# Designing a minibinder against a HicA family toxin

A tyrosine stands out on this face of the target, a type II toxin-antitoxin system HicA family toxin from Chloroflexota. It belongs to a helix beside a set of strands, with lysines and arginines scattered around the site.

Target: MPSKAEKLLEQMRNSKSNWKRADLDKLYQGFGFVISHGGSHDIVKHPGFPQLRATLPRHRELAKGYVEFAVKLIDRLLELQKESEG

Starting binder, 90 residues: NRLRRIKRLLKEILREIRENFPSFLRETGFEEDVEDDLEDDDVSEEAVEDMIDDLEILFSLLRDYVDEEEAETFRRIKRKFIAVIRLANQ

The predicted pose of the binder on its target:
Amino acid sequence: MPSKAEKLLEQMRNSKSNWKRADLDKLYQGFGFVISHGGSHDIVKHPGFPQLRATLPRHRELAKGYVEFAVKLIDRLLELQKESEG
Amino acid sequence: NRLRRIKRLLKEILREIRENFPSFLRETGFEEDVEDDLEDDDVSEEAVEDMIDDLEILFSLLRDYVDEEEAETFRRIKRKFIAVIRLANQ
């Protein structure tokens, strides 16, 4: 059974518009990322794969490019997890 | 100072992206984010790292956007970014 985060990922693969910051929070956290406050942005990091990083805006509507990048970053995470299992 | 120089170079790279890839910024919705970064005069280590992270996002997505005609311009600007990263890491 796919998790809630896996269902979100599939939905975001199919549409990049009309998502809220909270939707990306759920997506990232569901795949093990930690979100913290940085300077003017929030910072997204994965404890198991420190090369996987992103920023998120605090003060404005979520541009769809953030959704596009999140899907790409999680695809990289899944690839890295498969490589570490092999 | 060093951080001020690095921030200036990063802003030049952002301006080149805006000048050469305006439809990419419109399509991704990043136009306002780029303007905010260009208007931010904070030169702290944290602010510089934030701008570098923003540029990493932009270059990652832009790679998928550019066609063959735009590829040389993309590579030239990316090389400038890599050089600034190396300077920042000295």

All structures and effects on binding here came from computational prediction and were never measured.

In the starting model, binder F30 and D33 lay against that tyrosine, target Y66, while binder I57, S60 and L61 covered target F69. Binder aspartates paired with target R53, R60 and K72. Each variant was made from, and compared with, the best design so far, called the reference.

## T28Y/I57E

T28Y/I57E was predicted to be very harmful. Binder T28 had formed backbone hydrogen bonds with target K64 and G65. The tyrosine leaned on G65 and E68 but lost the K64 bond. Binder E57 kept the isoleucine's contacts with target T55 and F69 and added hydrogen bonds to T55. Either mutation could have been responsible.

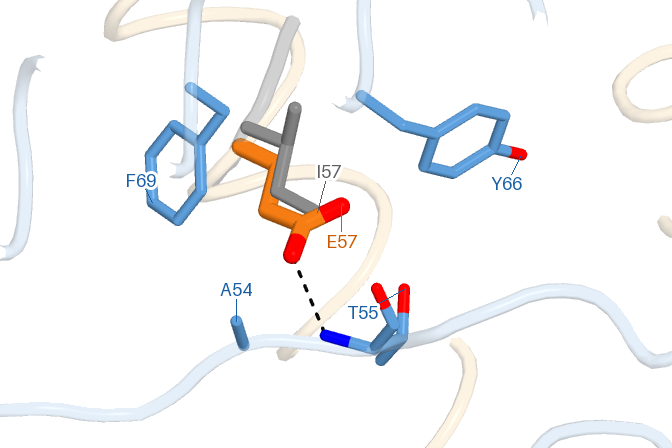
I57E beside target A54, T55, Y66 and F69, with the old side chain in gray, the new one in orange and target residues in blue. Each close-up shows one of several predicted models, with close polar atoms joined by dashes; the text counts only contacts that most of the models share.

## E27D/G29A/D33F/D53E

With E27D/G29A/D33F/D53E, predicted binding was far weaker, and the binder could not be placed reliably. Phenylalanine cannot replace the salt bridge from binder D33 to target R60 or its hydrogen bond to Y66, a possible cause among several.

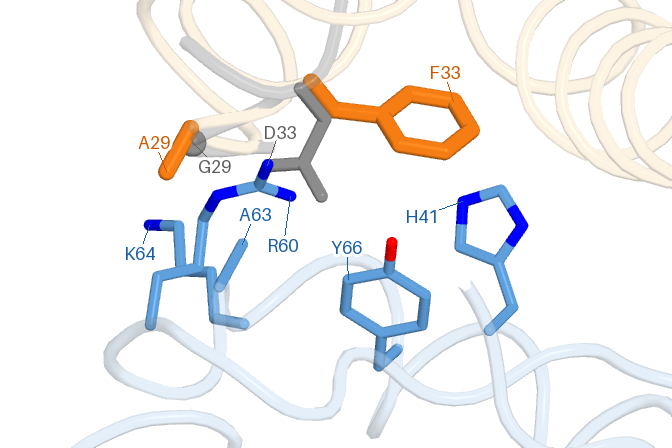
D33F and G29A, overlaid on the earlier design's pose, near target H41, R60, A63, K64 and Y66.

## E46P/D53E/S60Y/D64F

E46P/D53E/S60Y/D64F was predicted to be strongly deleterious. Binder E53 preserved the salt bridge to target R53, but P46 lost the glutamate's hydrogen bond to the target G39 backbone. Aromatic rings at binder 60 and 64 touched target K72 without the former hydrogen bonds and salt bridge, plausibly a poor exchange beside a charged amine.

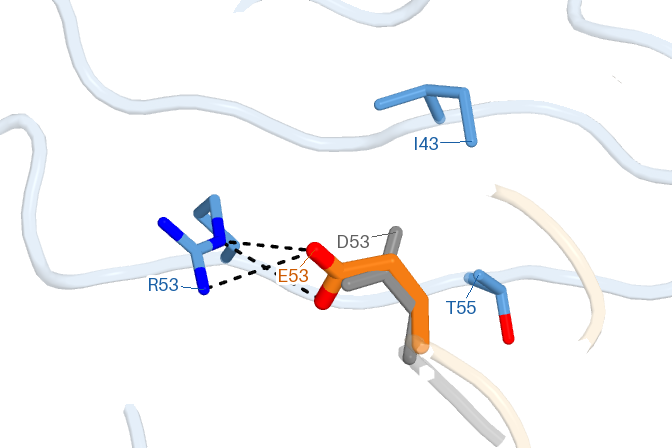
D53E with target I43, R53 and T55.

## T28V

T28V alone made predicted binding much weaker. Valine resembles threonine in shape but lacks its hydroxyl. Binder residues 27 and 28 both lost their bonds to target K64, and binder F30 left target A63. The hydroxyl may have helped position this stretch of backbone.

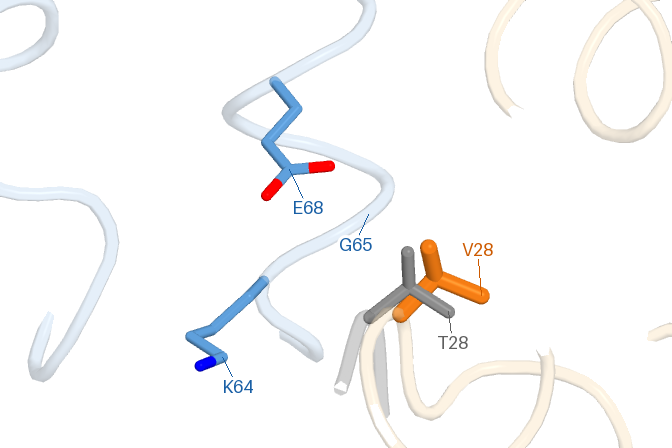
T28V with target K64, G65 and E68.

## E27F/F30Y/S60I/D64Y

E27F/F30Y/S60I/D64Y was predicted to be severely harmful and gave no dependable model of the complex. It removed the polar side chains facing target K72 and added a hydroxyl to the binder ring lying against target A63, G65 and Y66. These effects could not be separated.

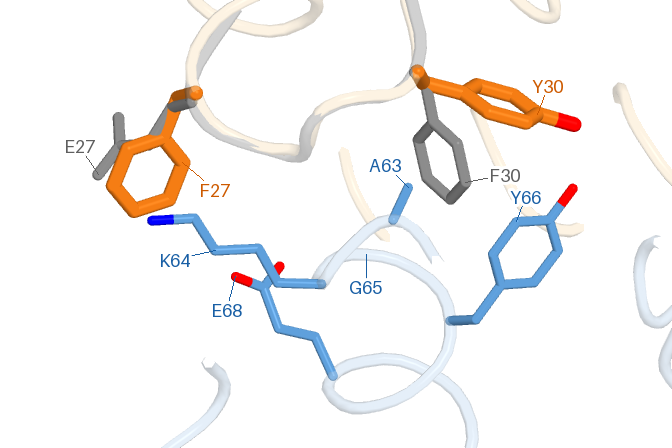
F30Y and E27F, superimposed on the earlier design's pose, near target A63, K64, G65, Y66 and E68.

## D36Y/D53S

D36Y/D53S was predicted to be neutral. Binder Y36 gave up a salt bridge to target R60 and rested against S40 and R60 instead. The short S53 lost the bridge to target R53, but binder E56 formed one, perhaps compensating. The reference stayed unchanged.

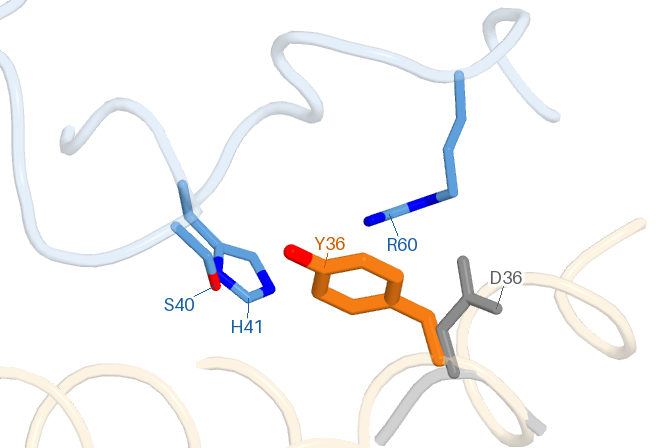
D36Y with target S40, H41 and R60.

## I57E

On its own, I57E was predicted to be harmful. As before, the glutamate kept the isoleucine's contacts, reached target A54 and hydrogen-bonded to the backbone and side chain of T55. The contacts did not explain the loss, although removing water from a carboxylate may have cost more than the bonds repaid in these surroundings.

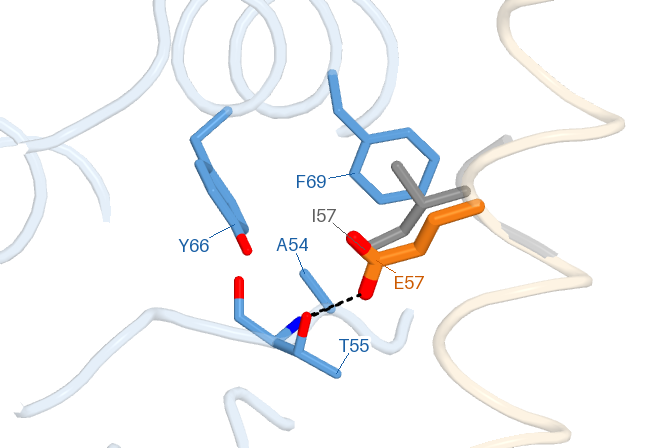
I57E with target A54, T55, Y66 and F69.

## G29Q/D64E

Predicted binding was far weaker for G29Q/D64E. Binder Q29 made fuller contact with target A63 and bonded to the K64 backbone, while binder E64 retained the salt bridge to target K72. Nothing here accounted for the drop, but the binder loop may have needed a backbone shape that glycine adopts easily.

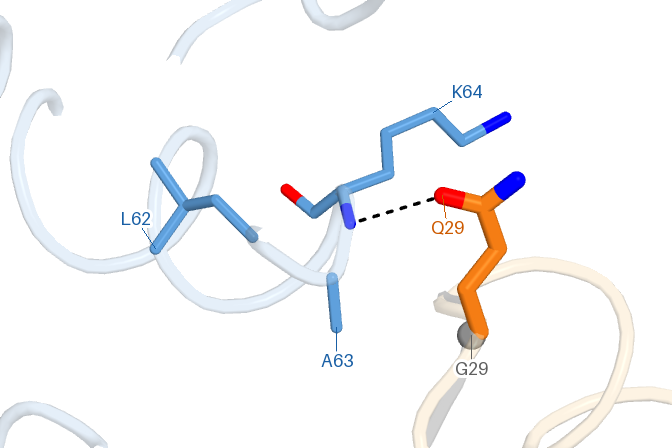
G29Q with target L62, A63 and K64.

## D53E/D54E

D53E/D54E was predicted to be deleterious. Binder E53 kept the aspartate's contacts, whereas E54 lost the hydrogen bonds to target H41 and T55 and only grazed H41 and Y66. A charge left there without partners may have been the problem.

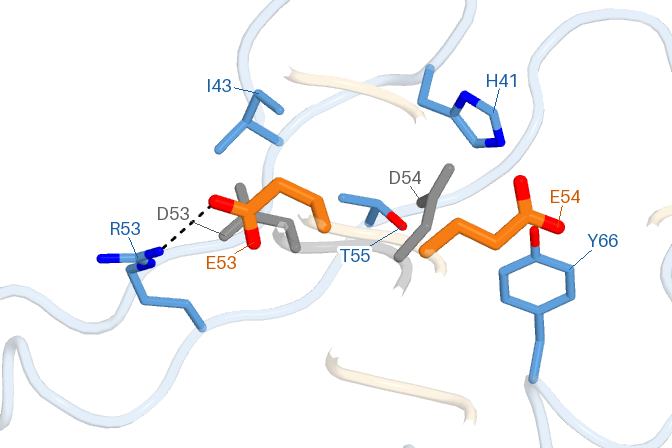
D53E and D54E with target H41, I43, R53, T55 and Y66.

## D33T/D36Q/D37N/D64P

D33T/D36Q/D37N/D64P was predicted to be highly harmful, leaving the binding geometry uncertain. It removed the acids paired with target R60 and K72 and put proline into a binder helix. Lost charge pairing, helix distortion or both could have contributed.

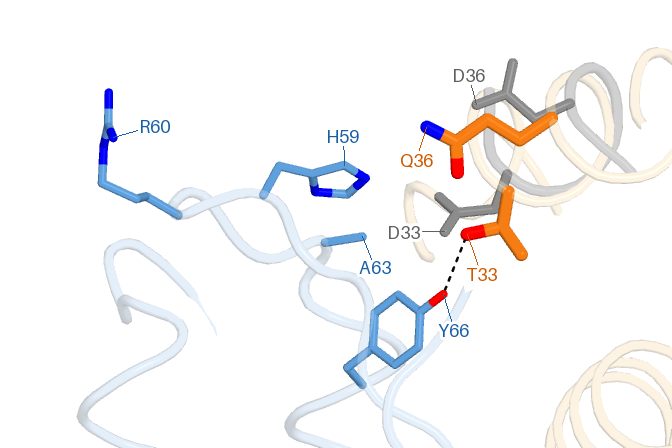
D33T and D36Q with target H59, R60, A63 and Y66.

## D54L

D54L was predicted to be beneficial and became the reference. The leucine gave up the hydrogen bonds to target H41 and T55 and only brushed T55 and Y66, while binder I57 shifted its contact from T55 to Y66. Binder E54 had lost the same bonds in a variant that fared worse, so the gain plausibly came from removing charge at a sheltered spot.

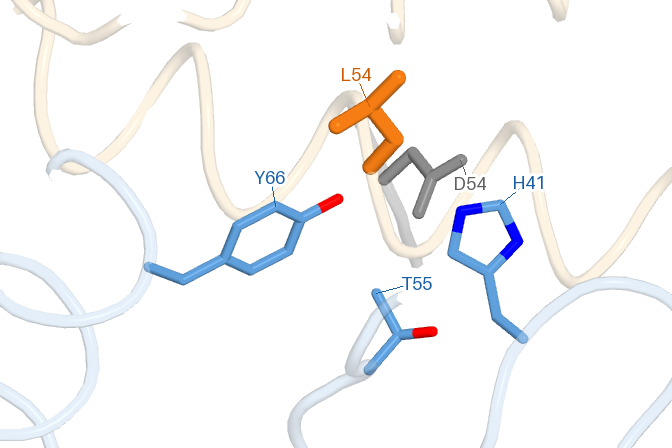
D54L with target H41, T55 and Y66.

## T28E/D33R/E49R/S60F

For T28E/D33R/E49R/S60F, predicted binding was much weaker. Binder E28 lost its backbone bonds and sat near the like-charged target E68. Binder R49 turned a salt bridge with target R53 into a likely repulsion, and F60 lost the hydrogen bonds to target K72. New bonds from binder R33 to target H41 and T55 apparently could not compensate.

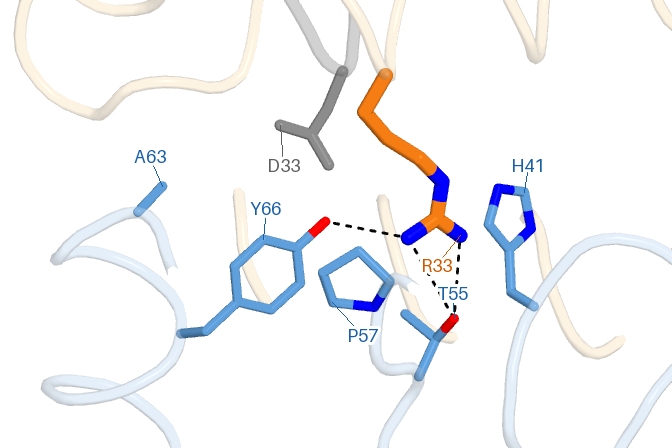
D33R with target H41, T55, P57, A63 and Y66.

## D37F

D37F was predicted to be harmless. The binder aspartate had no lasting contact in the reference, and the ring settled against target H41. That extra contact brought no clear gain, and the mutation was not kept.

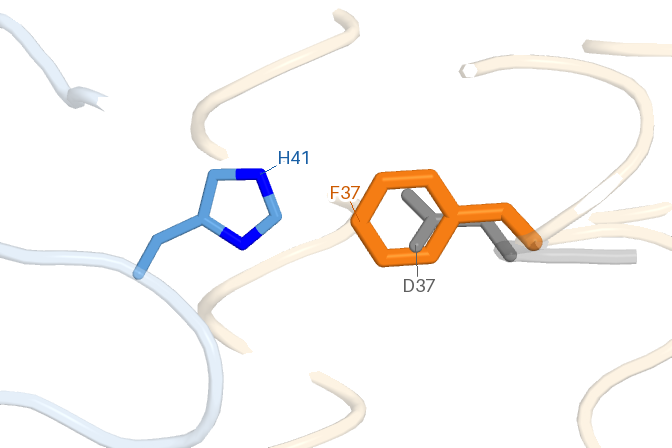
D37F with target H41.

## D50A/L54F/I57E/R63E

D50A/L54F/I57E/R63E was predicted to be helpful, and all four mutations were carried forward. Binder A50 traded hydrogen bonds to target S40 for nonpolar contact with I43. Binder F54 reached the rings of target H41 and Y66, and E57 again bonded to T55. Binder position 63 stayed clear of the target.

I57E had been unfavorable alone. With the nearby binder acids at 50 and 54 gone, it may have been easier to accommodate, or the other mutations may have outweighed its cost.

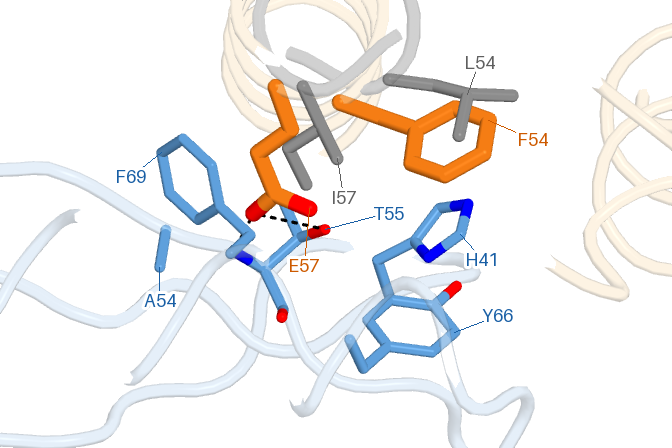
I57E and L54F with target H41, A54, T55, Y66 and F69.

## D42E/A47I/A50L/E57Q

D42E/A47I/A50L/E57Q gave weaker predicted binding. Binder E42 and I47 lost faint contacts with target G39, while L50 and Q57 kept their predecessors' partners. Binder E49, however, lost target I43 and K45. The larger leucine may have displaced it, though no mutation was isolated.

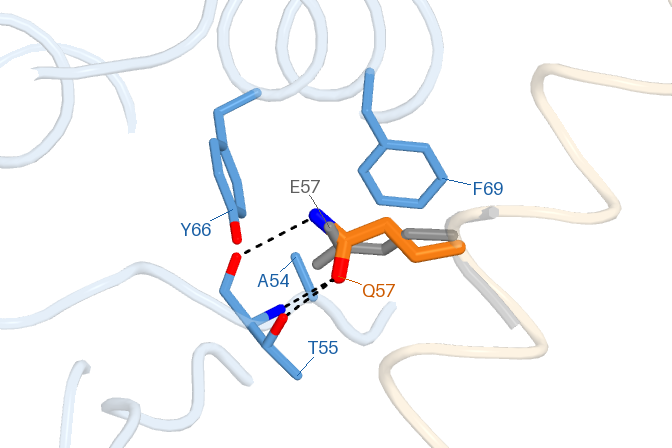
E57Q with target A54, T55, Y66 and F69.

## A47N/D53I

With A47N/D53I, predicted binding was stronger, and the variant became the reference. Binder N47 only skimmed the target loop from G38 to S40. Binder I53 gave up a salt bridge but lay across target I43, R53, A54 and T55, while binder E56 took over the pairing with R53. Nonpolar coverage of these strands was the likelier source of the gain, although the mutations were not tested apart.

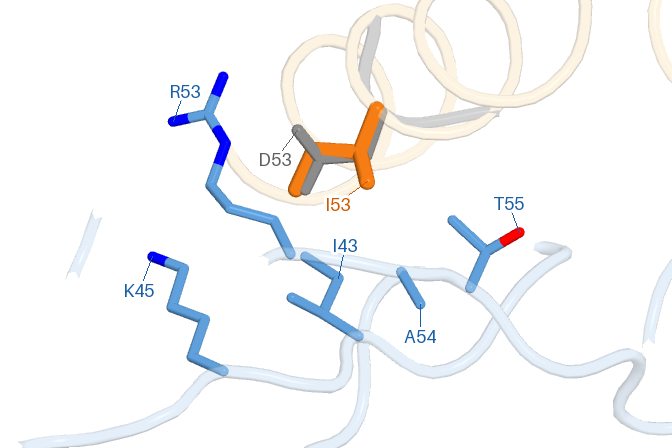
D53I with target I43, K45, R53, A54 and T55.

## The resulting design

The best design carried A47N/D50A/D53I/D54F/I57E/R63E. Its predicted binding was far stronger than that of the starting binder, and its interface was modelled with confidence.

Final binder: NRLRRIKRLLKEILREIRENFPSFLRETGFEEDVEDDLEDDDVSEENVEAMIIFLEELFSLLEDYVDEEEAETFRRIKRKFIAVIRLANQ

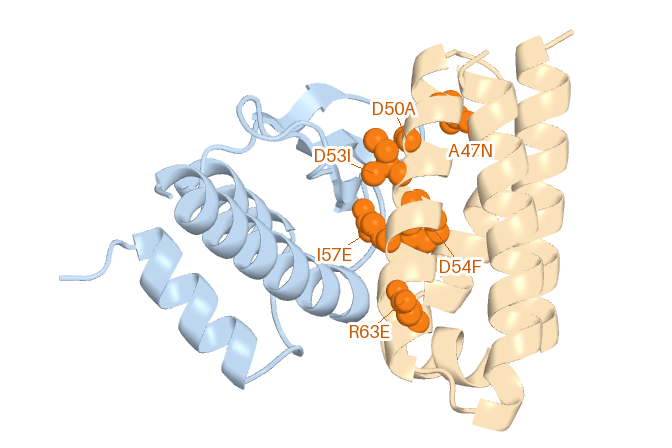
The whole final complex, with the target in pale blue, the binder in pale orange and side chains that differ from the start as orange spheres.

## What this target wants

The predictions favored a largely nonpolar center. The best design placed a small side chain at binder 50 against target I43, a branched one at 53 across the strands, and an aromatic one at 54 against H41 and Y66. Binder F30 and L61 covered the target helix around G65, Y66 and F69. Glutamate at binder 57 bonded to target T55, but appeared in an improved design only once neighboring acids were gone.

Around this center, the predictions favored acids facing the target's basic residues: binder E32, D33 and D36 at R60, E49 at K45, E56 at R53, and D64, assisted by S60, at K72. Binder 36 and 37 seemed tolerant of aromatic rings.

The predictions argued against replacing binder T28, whose backbone bonded to target K64 and G65, and against an acid at binder 54. Changes to binder G29 or D33, bulky groups at 60 or 64, and like charges facing target E68 or R53 also appeared risky, although these were tested only alongside other mutations.